# Interface edits in a nanobody designed against a YlbF family regulator

The target is a YlbF family regulator from Bacillota.

Target sequence: MEELLKKKLEAAMEMKNFTEEIRSLSPKTDYDKINSMLDERQVRIENINAINEEIKKKEELYSKFGEFGKFDYLKKEIREVFKETAEIDNLIRKNLNDELKNVKSILNQPEEPTRLINIKA

Starting nanobody, numbered sequentially along the chain: EVQLVESGGGLVQAGGSLRLSCAASGFTFSNYRMGWYRQAPGKQRVVVASISLIGITNYANSVKGRFTISRDNAKNTVYLQMNSLKPEDTAVYYCARRPPGPYSRKDSWGQGTQVTVSS

Backbone model:
Amino acid sequence: MEELLKKKLEAAMEMKNFTEEIRSLSPKTDYDKINSMLDERQVRIENINAINEEIKKKEELYSKFGEFGKFDYLKKEIREVFKETAEIDNLIRKNLNDELKNVKSILNQPEEPTRLINIKA
Amino acid sequence: EVQLVESGGGLVQAGGSLRLSCAASGFTFSNYRMGWYRQAPGKQRVVVASISLIGITNYANSVKGRFTISRDNAKNTVYLQMNSLKPEDTAVYYCARRPPGPYSRKDSWGQGTQVTVSS
């Protein structure tokens, strides 16, 4: 149990670090790279889900033998790391959405290509 | 009350080294993740390194291989060893308990220590 919870904490911290790297990028210049890195992050999410399934199996076994609740420090820290990562992720997605709105506003402005002007003016 | 006091900043030439310290009080230090963030003028505060209660470490890609975070639970202190310093490392460096996201509460941060790397 303890080894699995340490593995999960390590994976959670690594995912937070990766999410922080995504947030450090500019949506204006790195829009496609940010989206690619968000897709790559999905692999880390799937690895954590696999660790969760192993933990769930051991918790069911240890619950039968009354050995649960022993690792509250690790569980609390893991929960805090995920909460922090979710907050960062919300900011990343807000910044991407803001840039998408900005790009749409620019494309709707009048410019030299007559066909674009006739469509969006 | 939680207190975090950074020290060890200064002016250093590119390629040089500095060691930052953060003295912590007002909480059970050994039970918490600790970390270092930095903020350059006109920029957002960004993560540099973090260390868990069990010694798991993570680093921003820009500092991997150059910086080392460590902790001494007997002294309630977290350290950042900074080697091969570059001008882009110039910032105010902040210690944090449970390093939060970039918009987190002020009471989770120290006052900061200035690091200036000249070319």

Every structure and every effect on binding described here is a model's prediction, not a measurement.

## 1. R to E at position 98

In CDR3 of the starting binder, R98 forms a salt bridge with target E77, rests against target E80 and lies near the like charge of target K76. The variant scores far below the starting design, and the model cannot place it reliably. Reversing the charge probably turns attraction to this acidic patch into repulsion, at least in the starting arrangement.

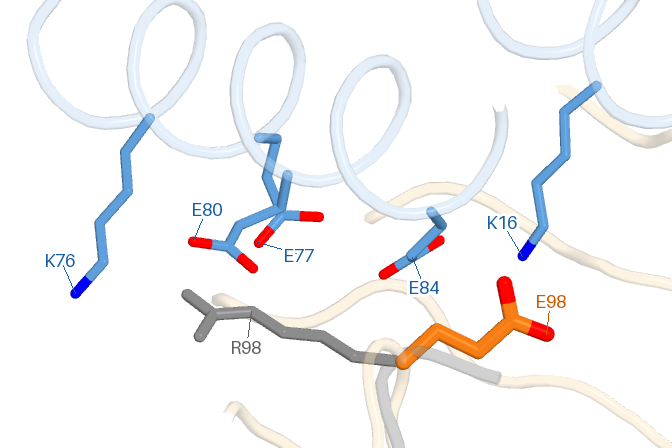
R to E at position 98, overlaid on the earlier pose, with the old side chain gray, the new one orange and target K16, K76, E77, E80 and E84 blue. The close-ups each come from a single predicted structure, whose polar contacts are dashed; some don't hold up in repeat predictions, and the text doesn't count them.

## 2. I to V at position 54, R to E at position 98 and P to R at position 102

Binder I54, in CDR2, touches target K6, L9 and L74. In CDR3, R98 pairs with target E77, and P102 lies against target R23. This variant outperforms the start in silico and becomes the best design so far.

V54 now sits against target Y73 and L74, while E98 forms a salt bridge with target K16 and R102 forms one with target E80. Among other shifts, target E77 loses its salt bridge with binder R33 and gains a backbone hydrogen bond with binder L53. The edit at position 98, harmful alone, may be accommodated because R102 supplies a new positive charge for the acidic patch, although no single edit can be credited.

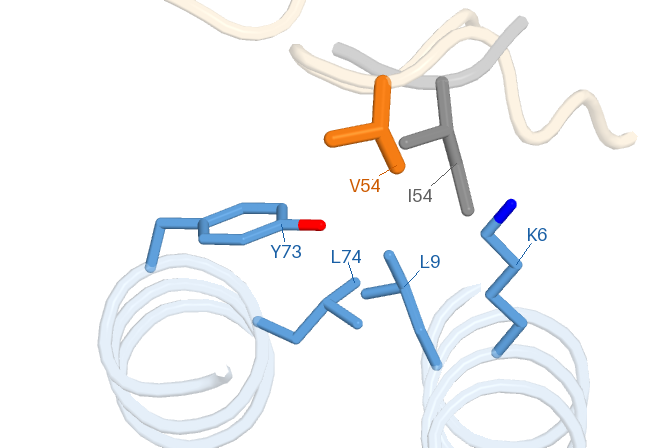
I to V at position 54, with target K6, L9, Y73 and L74.

## 3. S to K at position 50, I to Y at position 56 and P to Y at position 99

Binder S50, in CDR2, only grazes target M13 and N17. I56 lies across target K6, L9, E10 and M13, and P99, in CDR3, meets target E84. By the model, the variant is much less likely to bind than the best design so far. No dependable complex emerges. All three side chains grow, so crowding is plausible, but its source is unresolved.

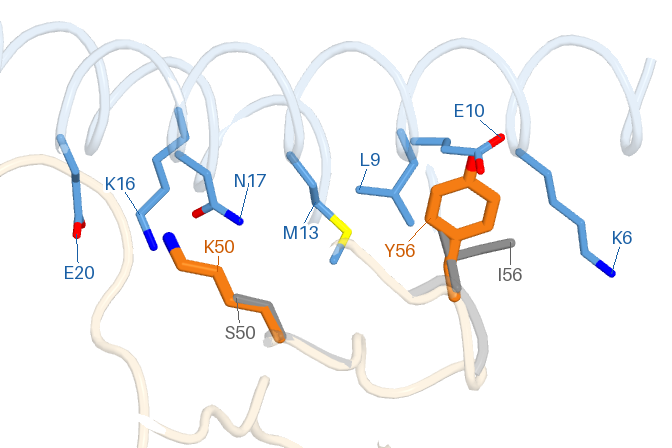
I to Y at position 56 and S to K at position 50, overlaid on the earlier pose near target K6, L9, E10, M13 and N17.

## 4. I to K at position 56

This edit changes only binder I56, which covers target L9 and M13 along with K6 and E10. The variant underperforms the best design so far by a wide margin in silico, and its placement is uncertain. Lysine probably brings a charge onto a partly nonpolar patch, close to the like charge of target K6.

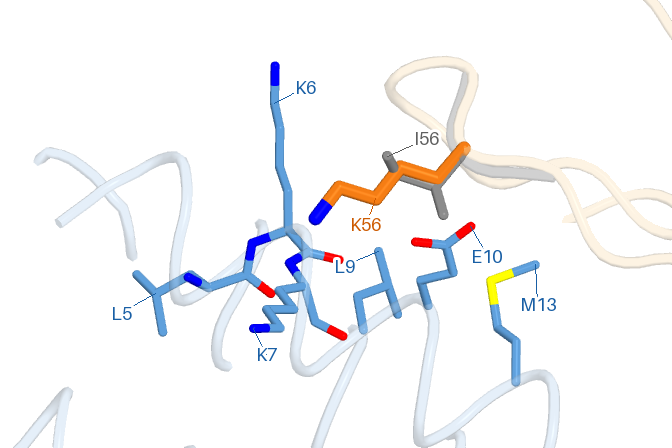
I to K at position 56, overlaid on the earlier pose near target K6, L9, E10 and M13.

## 5. S to P at position 50, I to L at position 51 and L to W at position 53

Binder S50 and I51 both brush target M13, while L53 lies against target E77 and makes a backbone hydrogen bond with it. Together the edits score far below the best design so far, with no trustworthy pose. Proline may distort the strand leading into CDR2, or tryptophan may be too bulky.

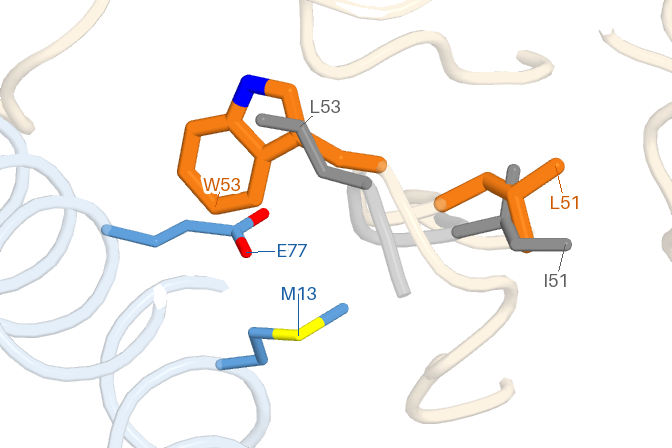
L to W at position 53 and I to L at position 51, overlaid on the earlier pose near target M13 and E77.

## 6. R to W at position 33, S to K at position 50 and S to L at position 52

Binder R33, in CDR1, forms a salt bridge with target E84, touches target E77 and V81, and lies near target K16. S52 rests on target M13, which S50 only skims. The model rates this variant much less likely to bind than the best design so far and finds no convincing arrangement. The serines may occupy spaces too tight for longer side chains, though the tryptophan could also be responsible.

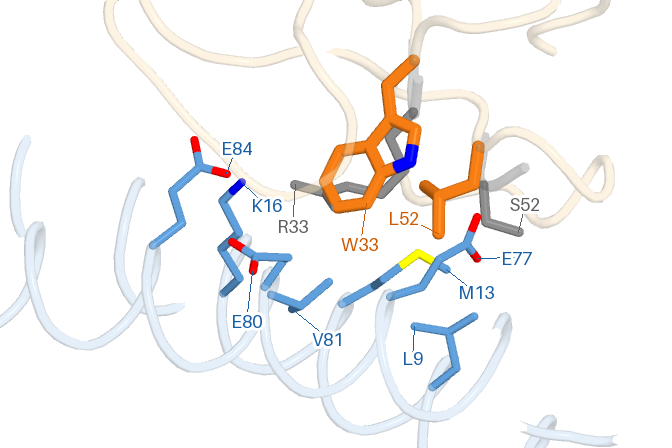
R to W at position 33 and S to L at position 52, with target M13, K16, E77, V81 and E84.

## 7. L to F at position 53, P to M at position 99 and R to E at position 102

Binder L53, P99 and R102 meet target E77, E84 and E80, respectively, the last through a salt bridge. In silico, the variant greatly underperforms the best design so far. Its binding geometry is unresolved. Repulsion between binder E102 and target E80 is one possible cause, which cannot be separated from the other edits.

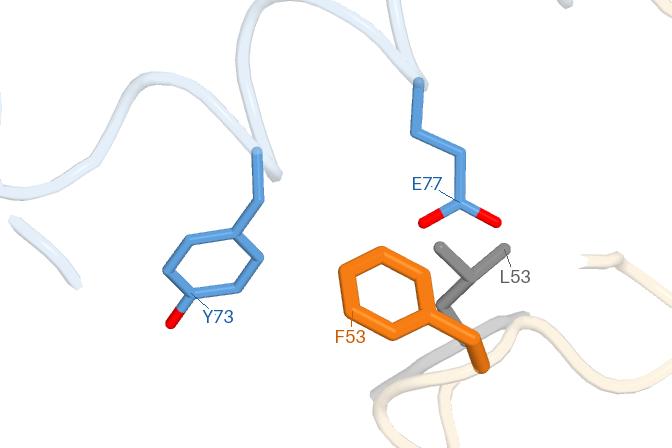
L to F at position 53, overlaid on the earlier pose near target Y73 and E77.

## 8. R to Y at position 33, S to K at position 52 and R to K at position 102

Binder R33 and R102 pair with target E84 and E80, respectively, and S52 touches target M13. The variant scores far below the best design so far and cannot be positioned with confidence. Position 102 keeps its charge, so suspicion falls more readily on a long, charged residue against target M13 or a ring at position 33, but neither is tested alone.

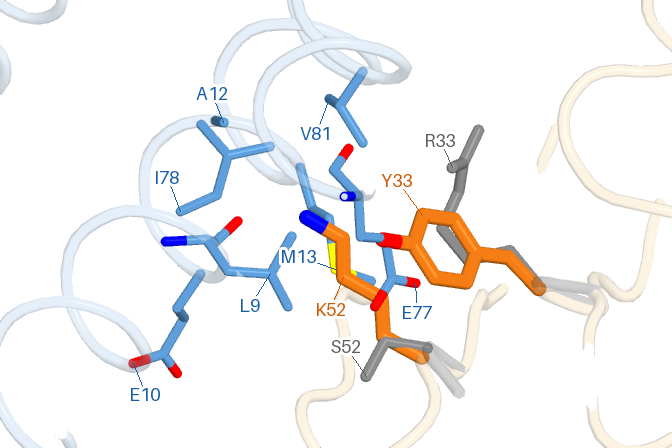
R to Y at position 33 and S to K at position 52, overlaid on the earlier pose near target L9, M13, E77 and V81.

## 9. R to S at position 33, S to T at position 50 and R to K at position 102

Binder R33 reaches target E77, V81 and E84, S50 lightly touches target M13 and N17, and R102 pairs with target E80. Binding is much less likely, by the model, than for the best design so far. There is no reliable complex to explain why. Shortening residue 33 might leave a gap, although the two conservative edits may matter as well.

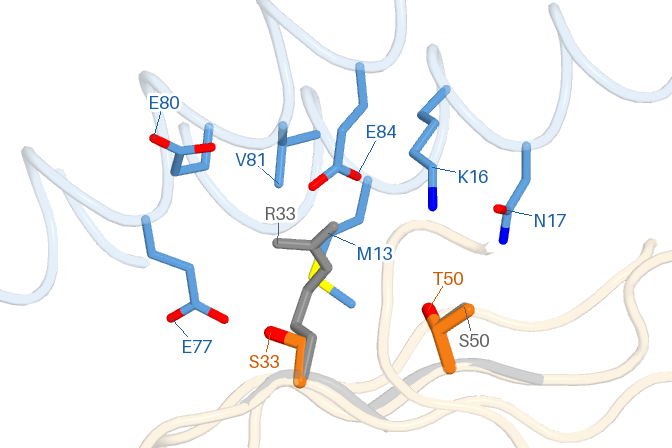
R to S at position 33 and S to T at position 50, overlaid on the earlier pose near target M13, N17, E77, V81 and E84.

## 10. L to Y at position 53

Binder L53 contacts target E77 through both packing and a backbone hydrogen bond. With tyrosine here, the design scores far below the best design so far, and the model settles on no clear pose. A broad, rigid ring probably fits poorly, which would also agree with the variants containing tryptophan or phenylalanine at this position.

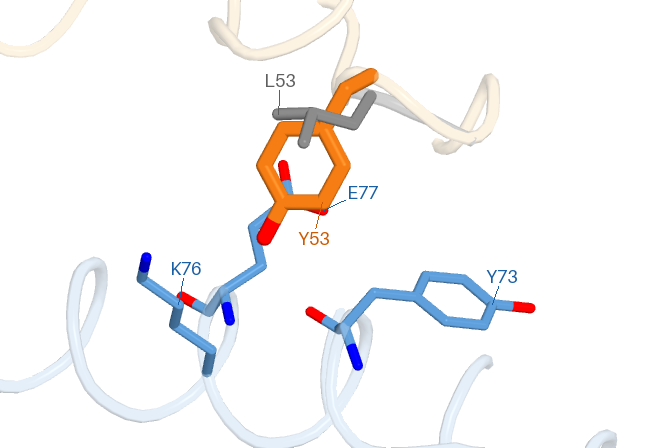
L to Y at position 53, overlaid on the earlier pose near target Y73, K76 and E77.

## 11. L to K at position 53

The edit again replaces binder L53, a nonpolar residue lying against the acidic target E77. The variant is more likely to bind, by the model, than the best design so far, and the edit is carried forward. K53 preserves the packing and backbone hydrogen bond with target E77 and adds a salt bridge with target E80. Its slender chain seems to stand in for leucine while delivering a complementary charge.

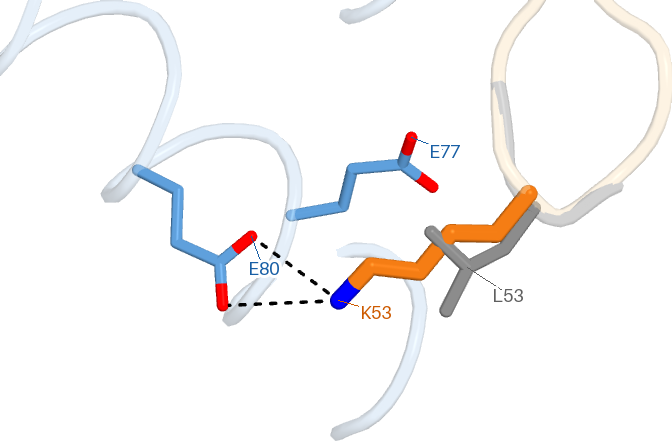
L to K at position 53, with target E77 and E80.

## 12. E to Y at position 98

Binder E98 forms a salt bridge with target K16. This variant underperforms the best design so far in silico. Y98 makes only glancing contact with target K16 and E84. Binder Y37 gains a hydrogen bond to target E20, but binder R33 loses a salt bridge with target E80 and binder S50 a hydrogen bond to target N17. The missing charge pair with target K16 probably contributes to the decline.

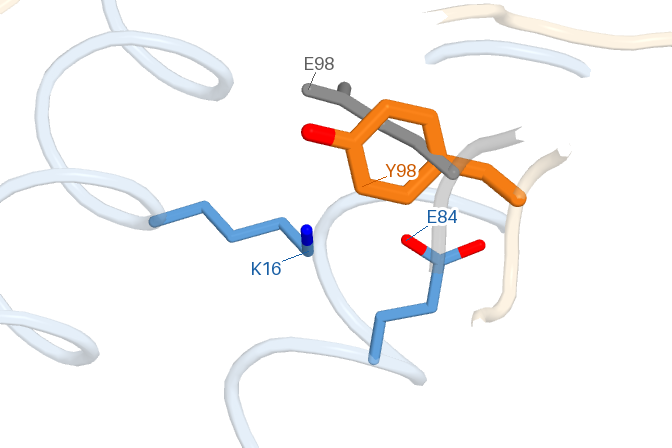
E to Y at position 98, with target K16 and E84.

## 13. K to R at position 53

Binder K53 lies along target E77 and pairs with target E80. The arginine variant scores far below the best design so far and yields no credible pose. Positive charge alone therefore appears insufficient. The wide, flat guanidinium group may, like an aromatic ring, fit poorly where leucine and lysine are accepted.

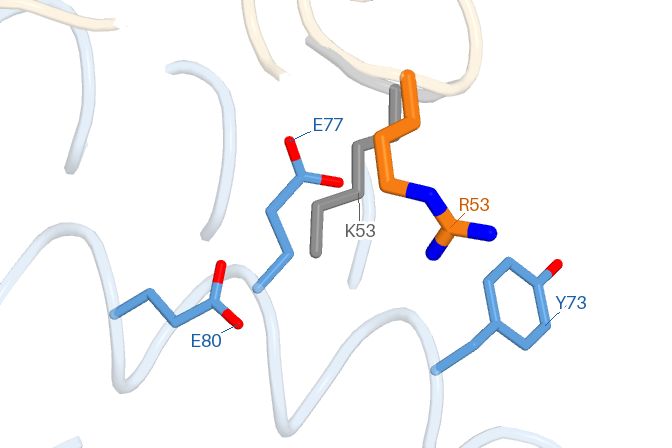
K to R at position 53, overlaid on the earlier pose near target Y73, E77 and E80.

## 14. P to G at position 99

Binder P99 rests against target E84. In silico, the variant outperforms the best design so far by a large margin and takes its place. G99 makes a backbone hydrogen bond with target E84. Binder R33 gains contact with target M13 while losing its salt bridge with target E80, and binder framework residue Y37 now hydrogen-bonds to target K16 and leans on target E20. Glycine has the backbone NH that proline lacks, and its flexibility may let CDR3 settle more closely onto the helix.

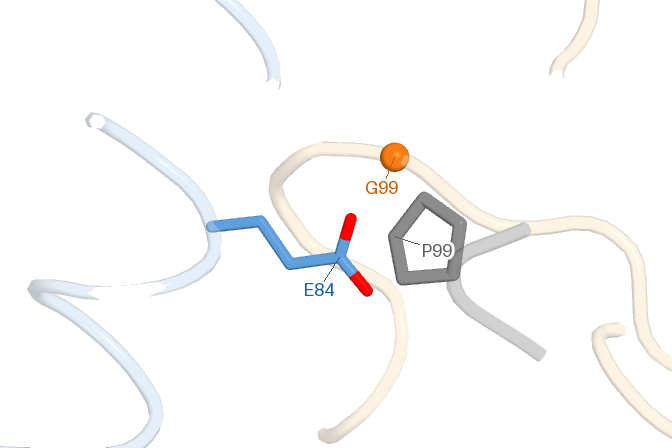
P to G at position 99, with target E84.

## 15. R to E at position 33

Binder R33 now touches target M13 and V81, pairs with target E84 and sits near the like charge of target K16. The variant scores about level with the best design so far and is not adopted. E33 pairs with target K16 but approaches target E77 and E84, and binder Y37 loses its hydrogen bond to target K16. With both charges nearby, the edit seems to exchange one mix of attraction and repulsion for another.

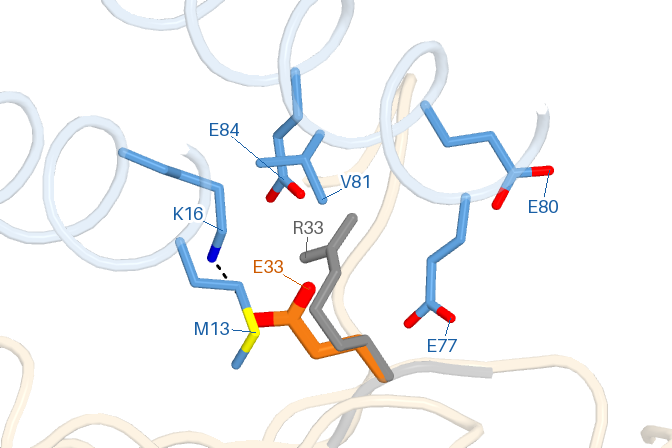
R to E at position 33, with target M13, K16, E77, V81 and E84.

## 16. I to L at position 56

Binder I56 spans target K6, L9, E10 and M13. By the model, the variant is about as likely to bind as the best design so far, which is retained. L56 keeps these contacts except for target M13, which also loses touch with binder R33. Similar size and hydrophobicity probably explain the tolerance.

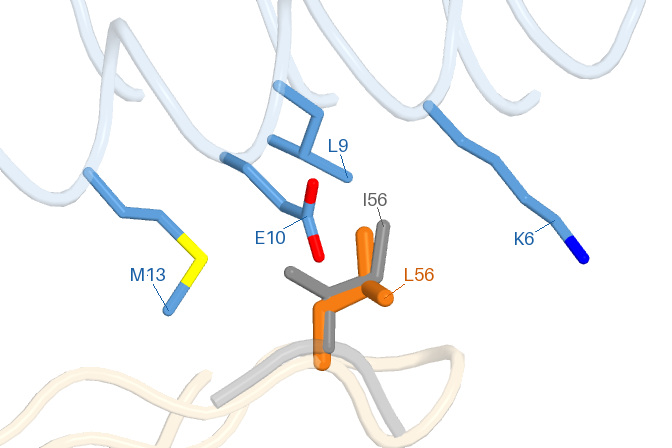
I to L at position 56, with target K6, L9, E10 and M13.

## 17. I to F at position 56

The same binder isoleucine, over target L9 and M13, now becomes aromatic. The result scores below the best design so far. F56 touches the same target residues as leucine does, and binder R33 again leaves target M13, but binder V54 also loses target L74. The larger ring may nudge CDR2 out of position.

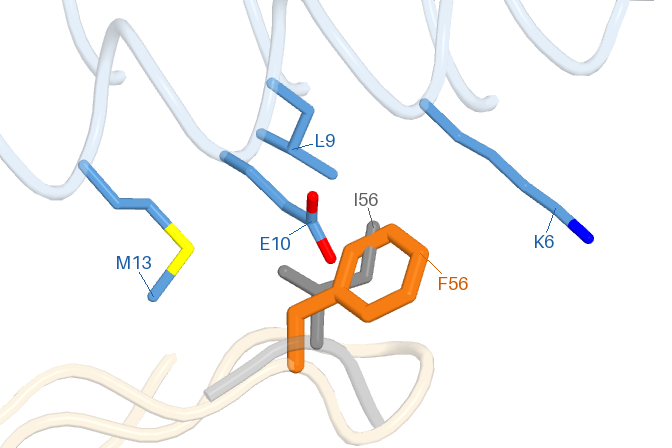
I to F at position 56, with target K6, L9, E10 and M13.

## 18. V to G at position 54

Binder V54 lies against target Y73 and L74. The variant performs on a par with the best design so far in silico, and valine stays. G54 has no consistent contact with the target, and binder R33 loses target M13. The valine's packing thus appears to contribute little at this stage.

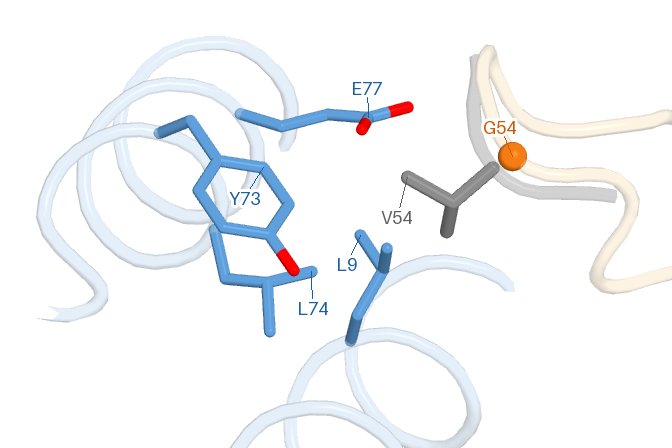
V to G at position 54, with target L9, Y73, L74 and E77.

## 19. R to T at position 33, S to A at position 52 and Y to F at position 103

Binder R33 contacts target M13, V81 and E84, and S52 touches target M13. In CDR3, Y103 hydrogen-bonds to target E20 and R23 and nestles against them and target I88 and L91. The variant is far less likely to bind, by the model, than the best design so far, and has no well-defined pose. Losing the tyrosine hydroxyl or the long, charged residue 33 could account for this, but the three edits are not separated.

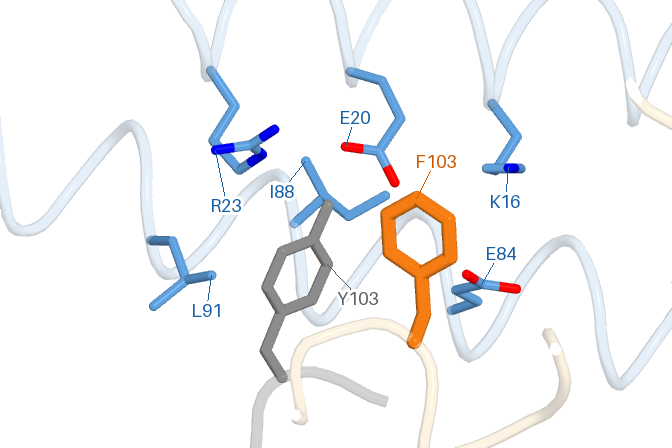
Y to F at position 103, overlaid on the earlier pose near target E20, R23, I88 and L91.

## The best design and what the predictions favor

Variant 14 is the best overall and scores far above the start. It carries L to K at position 53, I to V at position 54, R to E at position 98, P to G at position 99 and P to R at position 102.

Final sequence: EVQLVESGGGLVQAGGSLRLSCAASGFTFSNYRMGWYRQAPGKQRVVVASISKVGITNYANSVKGRFTISRDNAKNTVYLQMNSLKPEDTAVYYCAREGPGRYSRKDSWGQGTQVTVSS

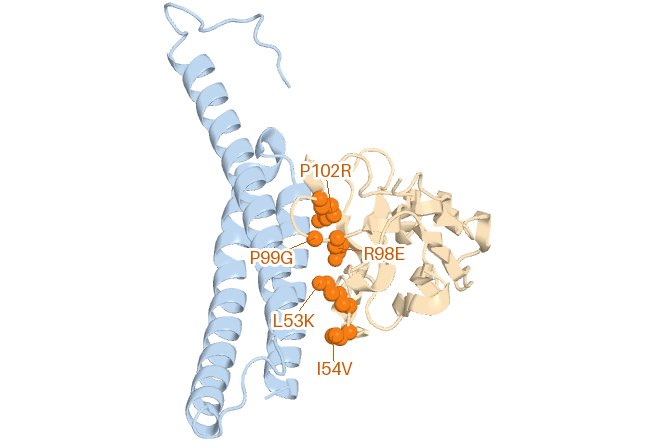
The final complex, with the target pale blue, the binder pale orange and the side chains that differ from the start as orange spheres.

The predictions favor a binder that meets the target's acidic stretch of E77, E80, E84 and E87 with well-placed positive charge and backbone hydrogen bonds. The clearest preferences, each shown by a single edit, are lysine at binder position 53 and glycine at 99. Glutamate at 98 suits target K16, but is favored only in designs that also carry V54 and R102, though the valine later proves dispensable. In the final complex, R102 pairs with target E20 and E84.

Over target L9 and M13, the model prefers a medium-sized aliphatic residue at binder position 56, either isoleucine or leucine. Position 33 accepts arginine or glutamate. Small residues at 50 and 52 and tyrosine at 103 are reasonable to keep, although they are changed only in combined edits.

The predictions disfavor arginine or tyrosine at binder position 53, and possibly other rings there, as well as lysine or phenylalanine at 56, tyrosine in place of E98, and reversing the charge at 98 on its own.